Nanobody variants against a cupin domain-containing protein from Sedimentibacter

The target was a cupin domain-containing protein from Sedimentibacter.

Target sequence: MNYRNTESSIVFNDNQFTKKIVFEDENVLSFVLNFKPGQSLPNHQHENSDLIFIVIQGKGEVQVGEEVQKIQKGSAVLAKGKESFGIPSVEEDLSIFVTLTPKPNNTKFAQEIG

Starting nanobody, numbered sequentially along the chain: QVQLQESGGGLVQPGGSLRLSCAASGFTLRNYPNYWVRQAPEKGLEWVSTITGRRGKTYYKDSVKGRFTVSRDNAKNTLYLQMNSLKPEDAAQYYCAKPNDNFSLDDPSLEATFYRGQGTQVTVSS

Here is the predicted structure of the unmutated complex.
């Protein structure tokens, strides 16, 4: 059984968002992103992978393409590979559980941040 | 074409004030979150302040909260940082920054998430 408690992946850094890997195999890459208020994630694409995330805690905004939506605990978001995705603002300590499928070809996506 | 030009740094005594400016060209500040970051000698980049895009909500590092104020003049496409009650620990090279449009989650550094200018030096000493 591949089991993880995402609580151990909720880690904040005063200077930048963090990225903590949870699951990694050839078909799935999952991680937690953690942001303090004032931190953000620039818009970017995962060309050959779909991105799904769910908000574990906190509040902020997501941007997919040009559309911006407020998010909170329980919010779920799908960004298809050709859609840009970012977190333009964070209102309360935000933690999101993110899954990319299939795993991106660039192995750097599996590196931890923060 | 994207350019950020910081100015307004200088030498100030402890407790003094400075106002930094950041003139932006090649993009519209209001369409992005904008940041102030700083770097002291032999240290990494440190986040200082954020102003969000269209809403203009402001956020500050705890150690500067109440002393620093970020603002934006959309007509001049210029970002400001008013720094009051300056302390020796605030001495650093200060940069304004916008999100890097070519960002990838695979780079673990703070520098990879931002496009920034050349910076302006703030020195706090007697």
């Amino acid at each position: 059984m591949n089991y993880r408690n995402t609580e151990s992946s909720i880690v904040f850094n005063d200077n930048q968002f963090t990225k903590k890997i949870v699951f990694e195999d050839e078909n799935v890459l999952s991680f937690v992103l953690n942001f303090k208020p004032g931190q953000s994630l620039p818009n970017h694409q995962h060309e050959n992978s779909d991105l799904i995330f769910i908000v574990i805690q906190g509040k902020g905004e997501v941007q997919v393409g040009e559309e911006v939506q407020k998010i909170q605990k329980g919010s779920a978001v799908l960004a298809k590979g050709k859609e840009s995705f970012g977190i333009p603002s964070v209102e309360e300590d935000l933690s999101i559980f993110v899954t990319l499928t299939p795993k991106p070809n660039n192995t750097k996506f599996a590196q931890e941040i923060g | 074409q994207v350019q950020l030009q910081e100015s307004g740094g200088g030498l100030v005594q402890p407790g003094g004030s400075l106002r930094l400016s950041c003139a932006a060209s090649g993009f519209t500040l209001r369409n992005y979150p904008n940041y102030w970051v700083r770097q002291a000698p032999e240290k990494g980049l440190e986040w200082v302040s954020t102003i969000t895009g269209r809403r203009g909500k402001t956020y500050y590092k705890d150690s500067v909260k109440g002393r620093f104020t970020v603002s934006r003049d959309n007509a001049k496409n210029t970002l400001y940082l008013q720094m009051n009650s300056l302390k020796p620990e605030d001495a650093a090279q200060y940069y304004c920054a916008k999100p890097n449009d070519n960002f990838s989650l695979d780079d673990p550094s703070l520098e990879a998430t931002f496009y920034r200018g050349q910076g302006t030096q703030v020195t706090v000493s007697s």

All structures were computed rather than measured, as was every verdict on whether a substitution helped binding, hurt it or left it alone.

The first variant carried p.Leu110Gln in the binder's CDR3, and it scored below the starting design. Leu110 had rested against target Gln16, whereas the glutamine variant could not be placed on the target with confidence. Glutamine is similar to leucine in size but ends in a polar amide, so a loss of nonpolar packing may have been the cost. The starting design remained the current lead.

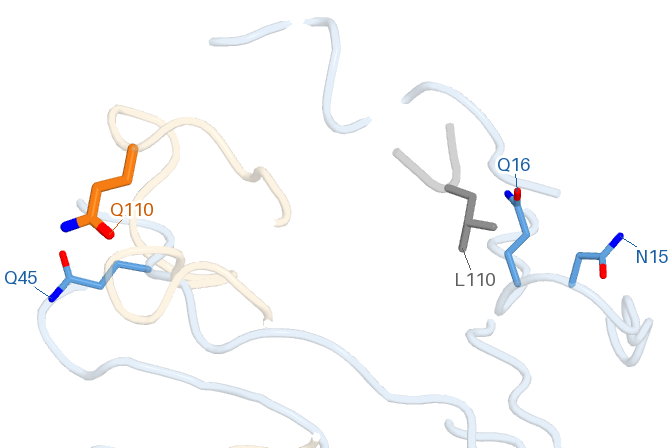
The p.Leu110Gln variant laid onto the earlier design's pose, with the old side chain in gray, the new one in orange, and target Asn15, Gln16 and Gln45 in blue. The close-ups each come from a single predicted structure, whose polar contacts are dashed; the text counts only contacts that most of the models share.

Predicted binding was reduced by the CDR3 pair p.Phe103Leu/p.Leu110Tyr. In the current lead, binder Phe103 lay against target Leu41, Pro42 and His44, and binder Leu110 against target Gln16. The variant gave no reliable pose. Leucine may have covered that target loop less well than a flat aromatic ring, or tyrosine may have been too bulky at 110, but the two effects could not be separated. Neither substitution was kept.

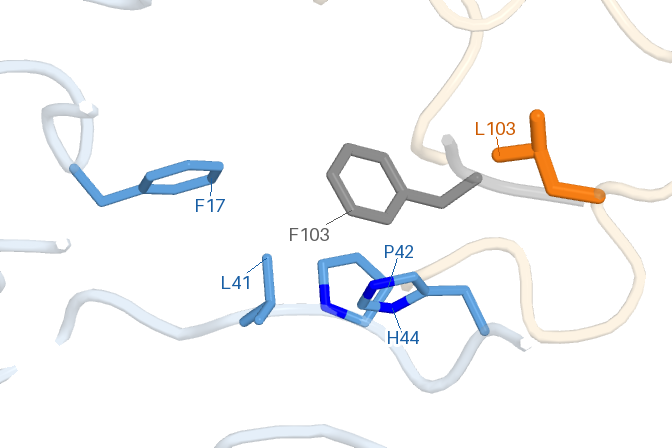
The p.Phe103Leu substitution with target Phe17, Leu41, Pro42 and His44, the variant laid onto the earlier design's pose.

The CDR3 substitution p.Leu110His gave a predicted loss and was dropped. Leucine's packing on target Gln16 had no dependable counterpart, because the variant's placement was uncertain. Histidine and glutamine had now each fallen short as single substitutions, which suggested that this position preferred an aliphatic side chain even though its partner was polar. The methylene groups of a glutamine can offer a leucine useful surface.

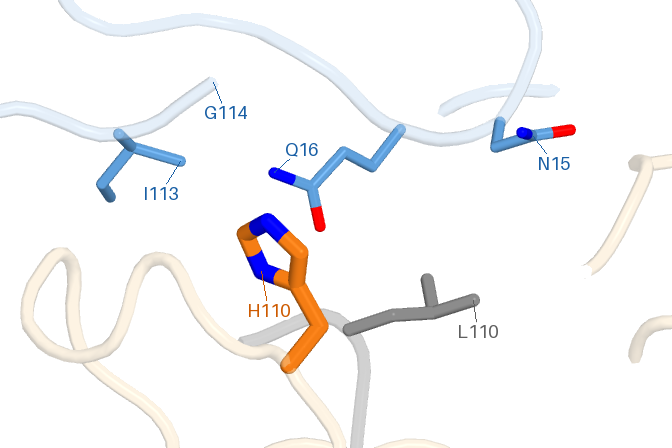
The p.Leu110His substitution with target Asn15, Gln16, Ile113 and Gly114.

On its own, p.Phe103Asn in CDR3 was predicted to weaken binding. The phenyl ring had spanned target Leu41, Pro42 and His44, and with asparagine no convincing complex emerged. A small amide probably could not replace a broad nonpolar face, particularly against proline and histidine rings, which both pair well with aromatics. The binder kept Phe103.

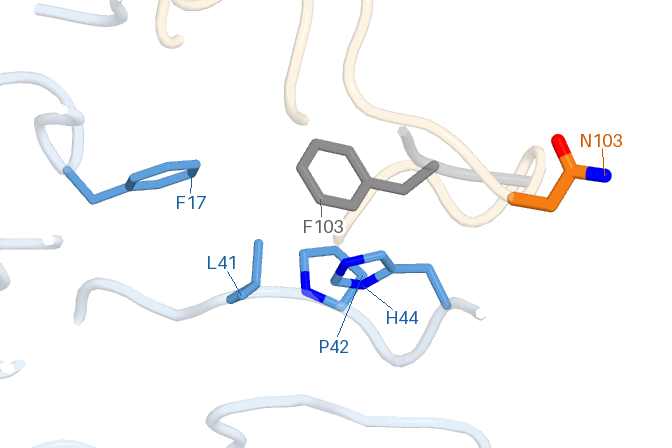
The p.Phe103Asn substitution with target Phe17, Leu41, Pro42 and His44.

With p.Pro108Ser, also in CDR3, predicted binding was essentially unchanged. Serine leaned on target Ile113 just as proline had. Two backbone hydrogen bonds appeared nearby, linking binder Leu105 to target Lys19 and binder Leu110 to target Gln16. Their benefit may have been offset by the greater flexibility of a loop without its proline. The starting design stayed the current lead.

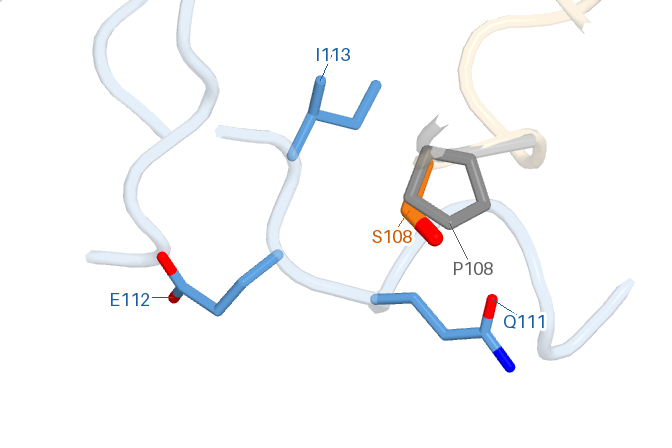
The p.Pro108Ser substitution with target Gln111, Glu112 and Ile113.

The neighbouring substitution p.Ser109Arg scored above the starting design and became the current lead. Serine had only grazed target Gln16, and arginine did no more, so the direct contacts did not explain the result. Binder Leu105 gained a backbone hydrogen bond to target Lys19, which hinted at an effect on the shape of CDR3. However, the same bond had appeared with p.Pro108Ser without a predicted gain.

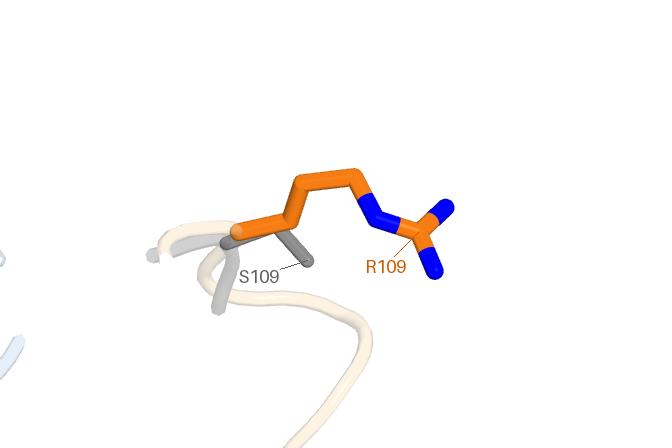
The p.Ser109Arg substitution, with no target residue near enough to be drawn.

In CDR2, p.Gly53Pro was predicted to strengthen binding. Glycine had made no consistent contact, while proline settled against target Pro88, and the adjacent binder Thr52 picked up packing on target Ser89. Proline adds nonpolar surface and restricts the backbone, so it plausibly both supplied a contact and held CDR2 against this target loop. The current lead now carried Pro53 and Arg109.

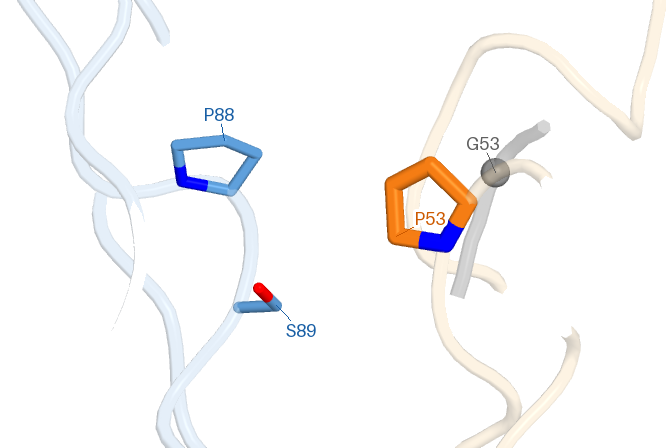
The p.Gly53Pro substitution with target Pro88 and Ser89.

The CDR3 variant p.Asp101Glu/p.Thr113Arg scored far below the current lead. Binder Asp101 had been in marginal contact with target Asn43, and binder Thr113 had nestled against target Phe17 and Pro42. No trustworthy pose was obtained afterwards. A long, charged arginine seemed a poor match for those two nonpolar rings, although the longer acid at 101 could also have contributed. Both substitutions were discarded.

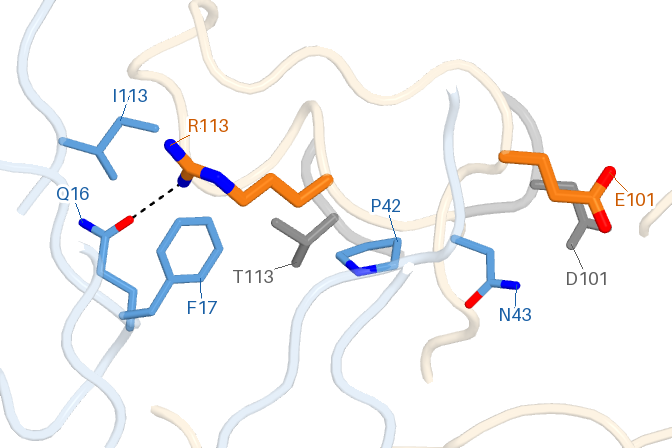
The p.Asp101Glu/p.Thr113Arg substitutions with target Gln16, Phe17, Pro42, Asn43 and Ile113.

Next came p.Pro108Val in CDR3, which produced a large predicted loss. In the current lead, proline only brushed target Gln16, Gln111, Glu112 and Ile113. Valine made firmer contact with target Gln111 and Ile113, and binder Leu105 gained packing on target His44. These contacts did not account for the loss, and they showed that added packing need not mean better predicted binding. The current lead was unchanged.

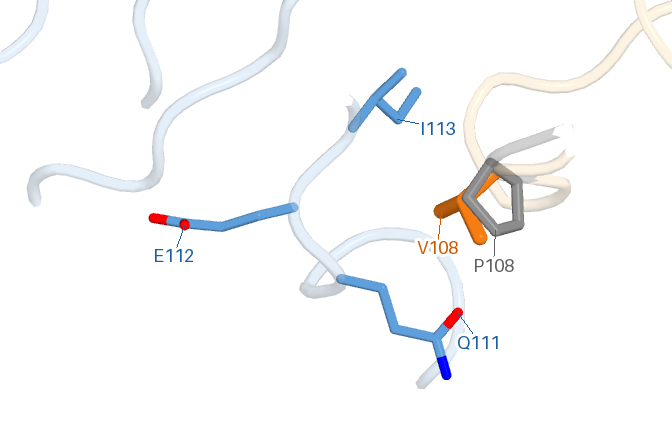
The p.Pro108Val substitution with target Gln111, Glu112 and Ile113.

When p.Pro33Leu was introduced in CDR1, predicted binding was sharply reduced. Proline had made only light contact with target Ser40 and Pro88, and the leucine variant had no well-defined position on the target. There may have been too little room for a larger side chain, or CDR1 may have depended on proline for its shape. Pro33 was retained.

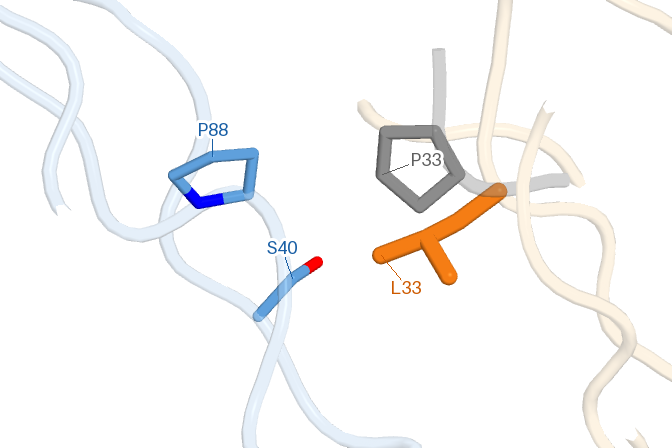
The p.Pro33Leu substitution with target Ser40 and Pro88.

The CDR3 substitution p.Arg109Gln was predicted to weaken binding greatly. Arginine had merely skimmed target Gln16, yet with glutamine the complex could not be modelled reliably. Arginine had now scored above both serine and glutamine, for reasons the contacts did not reveal. An indirect effect of its charge or length was possible, and it stayed in the current lead.

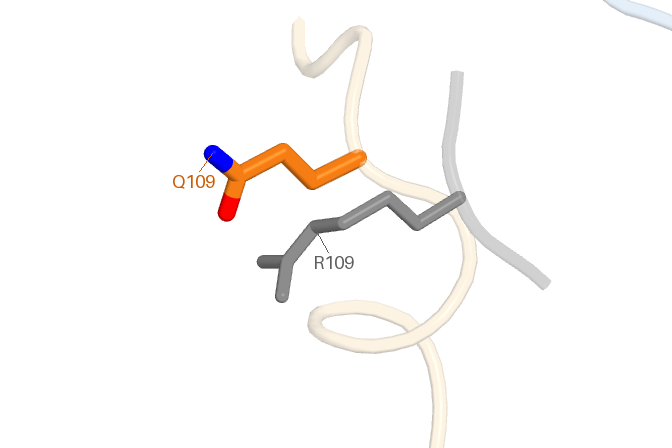
The p.Arg109Gln substitution, with no target residue close enough to appear.

Combining two CDR2 substitutions as p.Pro53Leu/p.Tyr59Asp led to a large predicted loss. Binder Pro53 had sat against target Pro88, and binder Tyr59 had covered target Pro37 and Gly38. The variant's binding mode was unresolved. Leucine would have relaxed the backbone restraint at 53, while aspartate would have put a short, charged group where a ring had lain over the target loop. Either could have been responsible, and neither was carried forward.

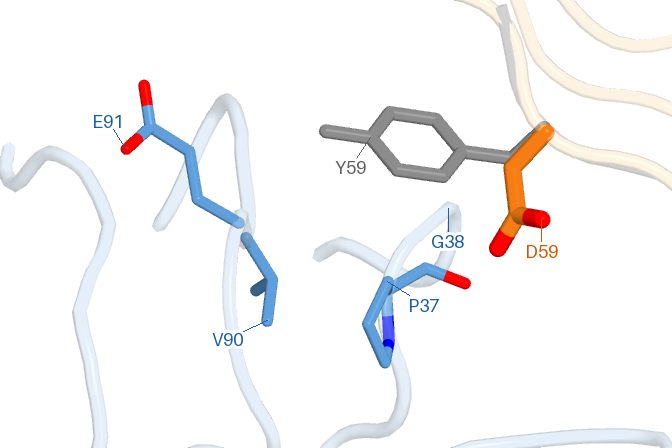
The p.Tyr59Asp substitution with target Pro37, Gly38, Val90 and Glu91, the variant laid onto the earlier design's pose.

With p.Arg55His/p.Phe114Ile, in CDR2 and CDR3 respectively, predicted binding was improved. Binder Arg55 had formed a salt bridge with target Glu91 but also lay near the positive charge of target Lys70. Histidine made no lasting contact, and binder position 114 made none with either side chain. Relief of the repulsion may have outweighed the lost salt bridge, especially as binder Lys57 could also pair with target Glu91. Alternatively, isoleucine may have altered how CDR3 sat on the nanobody. Both substitutions entered the current lead, with the credit undivided.

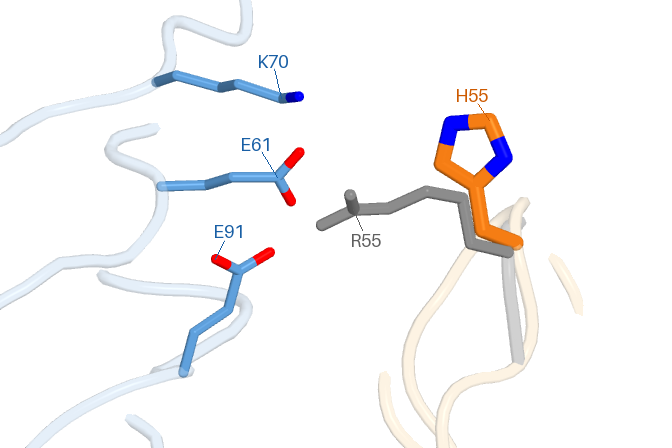
The p.Arg55His substitution with target Glu61, Lys70 and Glu91.

The variant p.Tyr35Lys/p.Pro108Val, spanning CDR1 and CDR3, scored above the current lead and replaced it. Lysine preserved the hydrogen bond that tyrosine had made to target Ser40. Binder Pro108 had by this stage formed a backbone hydrogen bond to target Gln16, whereas valine tucked against target Phe17 and Lys19. Elsewhere, binder Pro33, Pro53 and Phe103 gained packing on target Ser40, Pro88 and Phe17 respectively, and binder Leu110 lost its packing on target Gln16.

The same valine had given a large predicted loss earlier, when it faced target Gln111 and Ile113, so its effect appeared to depend on its surroundings. Removing the bulky tyrosine, or the intervening substitutions at binder positions 55 and 114, may have let the nanobody seat differently, bringing valine to an aromatic ring and a lysine's aliphatic stem. No variant tested Lys35 alone, so the predicted gain belonged to the pair.

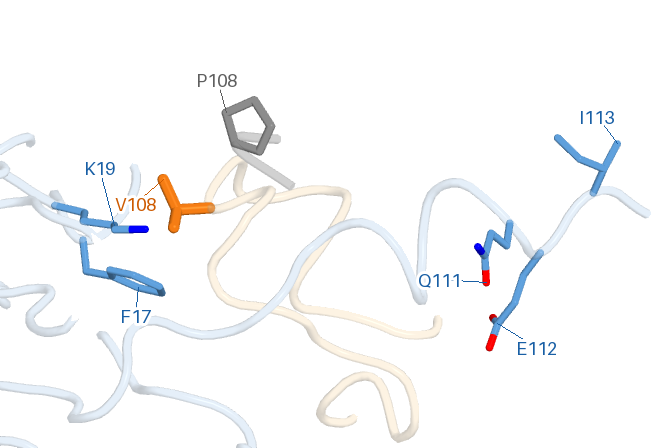
The p.Pro108Val substitution with target Phe17, Lys19, Gln111, Glu112 and Ile113.

For p.Arg54Lys/p.Pro99Glu, in CDR2 and CDR3, predicted binding was greatly reduced. Binder Arg54 had formed a salt bridge with target Glu61, and binder Pro99 had pressed against target Pro42. The variant could not be positioned with any certainty. Lysine kept the positive charge, so the likelier cause was the exchange of a rigid, nonpolar proline for a flexible acid, though this was not isolated. The pair was set aside.

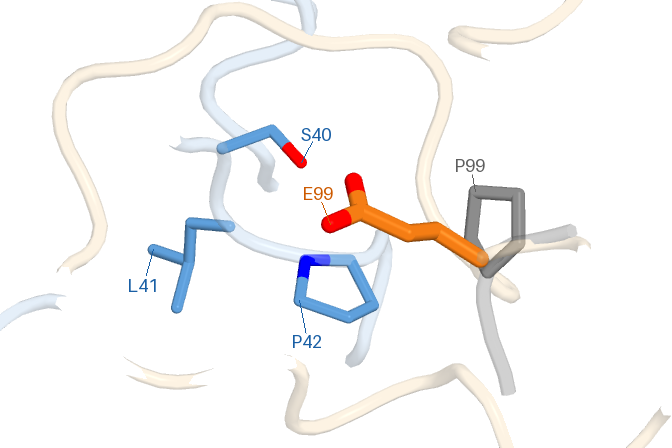
The p.Pro99Glu substitution with target Ser40, Leu41 and Pro42, the variant laid onto the earlier design's pose.

The CDR3 substitution p.Asn100Ser scored about level with the current lead and was not adopted. Asparagine and serine both made only glancing contact with target Pro42 and Asn43. One small polar residue apparently served as well as the other at this lightly engaged position.

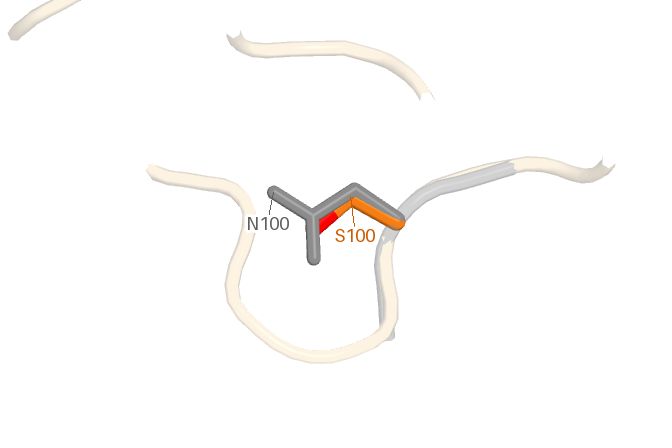
The p.Asn100Ser substitution, with no target residue within drawing range.

The best design overall was p.Tyr35Lys/p.Gly53Pro/p.Arg55His/p.Pro108Val/p.Ser109Arg/p.Phe114Ile. It scored far above the starting design, and its interface was predicted with confidence.

Final sequence: QVQLQESGGGLVQPGGSLRLSCAASGFTLRNYPNKWVRQAPEKGLEWVSTITPRHGKTYYKDSVKGRFTVSRDNAKNTLYLQMNSLKPEDAAQYYCAKPNDNFSLDDVRLEATIYRGQGTQVTVSS

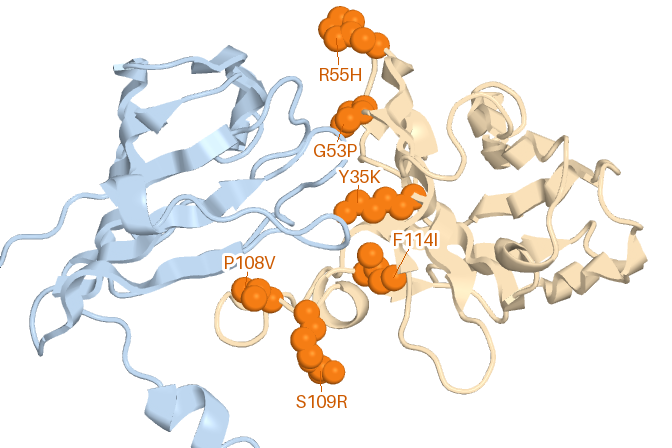
The whole final complex, with the target in pale blue, the binder in pale orange, and the side chains that differ from the start as orange spheres.

Taken together, the predictions favored a CDR3 that laid nonpolar surface over target Phe17 and the loop containing target Leu41, Pro42 and His44. That meant an aromatic ring at binder position 103, with compact Pro99 and Thr113 against target Pro42. Binder Leu105, which was never varied, reached target Phe17, Phe31, Leu33, His44 and His46 and made a backbone hydrogen bond to target Lys19. Leucine was preferred at binder position 110 and, for unclear reasons, arginine at 109. Valine at 108 was favored only in the design that also carried Lys35, His55 and Ile114.

Outside CDR3, the favored binder placed Pro33 and Pro53 against target Pro88 and a hydrogen-bonding side chain at 35 beside target Ser40. Binder Trp47, Thr50 and Tyr59 gathered around target Gly38, while framework Leu45 and Trp47 made backbone hydrogen bonds to target Asn15. Positive charges at binder positions 54 and 57 met target Glu61 and Glu91, whereas the arginine at 55, close to target Lys70, was dispensable.

The predictions argued against polar replacements at binder positions 103 and 110, leucine at 33 and glutamine at 109. On the less certain evidence of paired substitutions, they also argued against putting charged side chains at binder positions 59, 99 and 113, where uncharged residues lay against the target's proline, glycine and phenylalanine surfaces.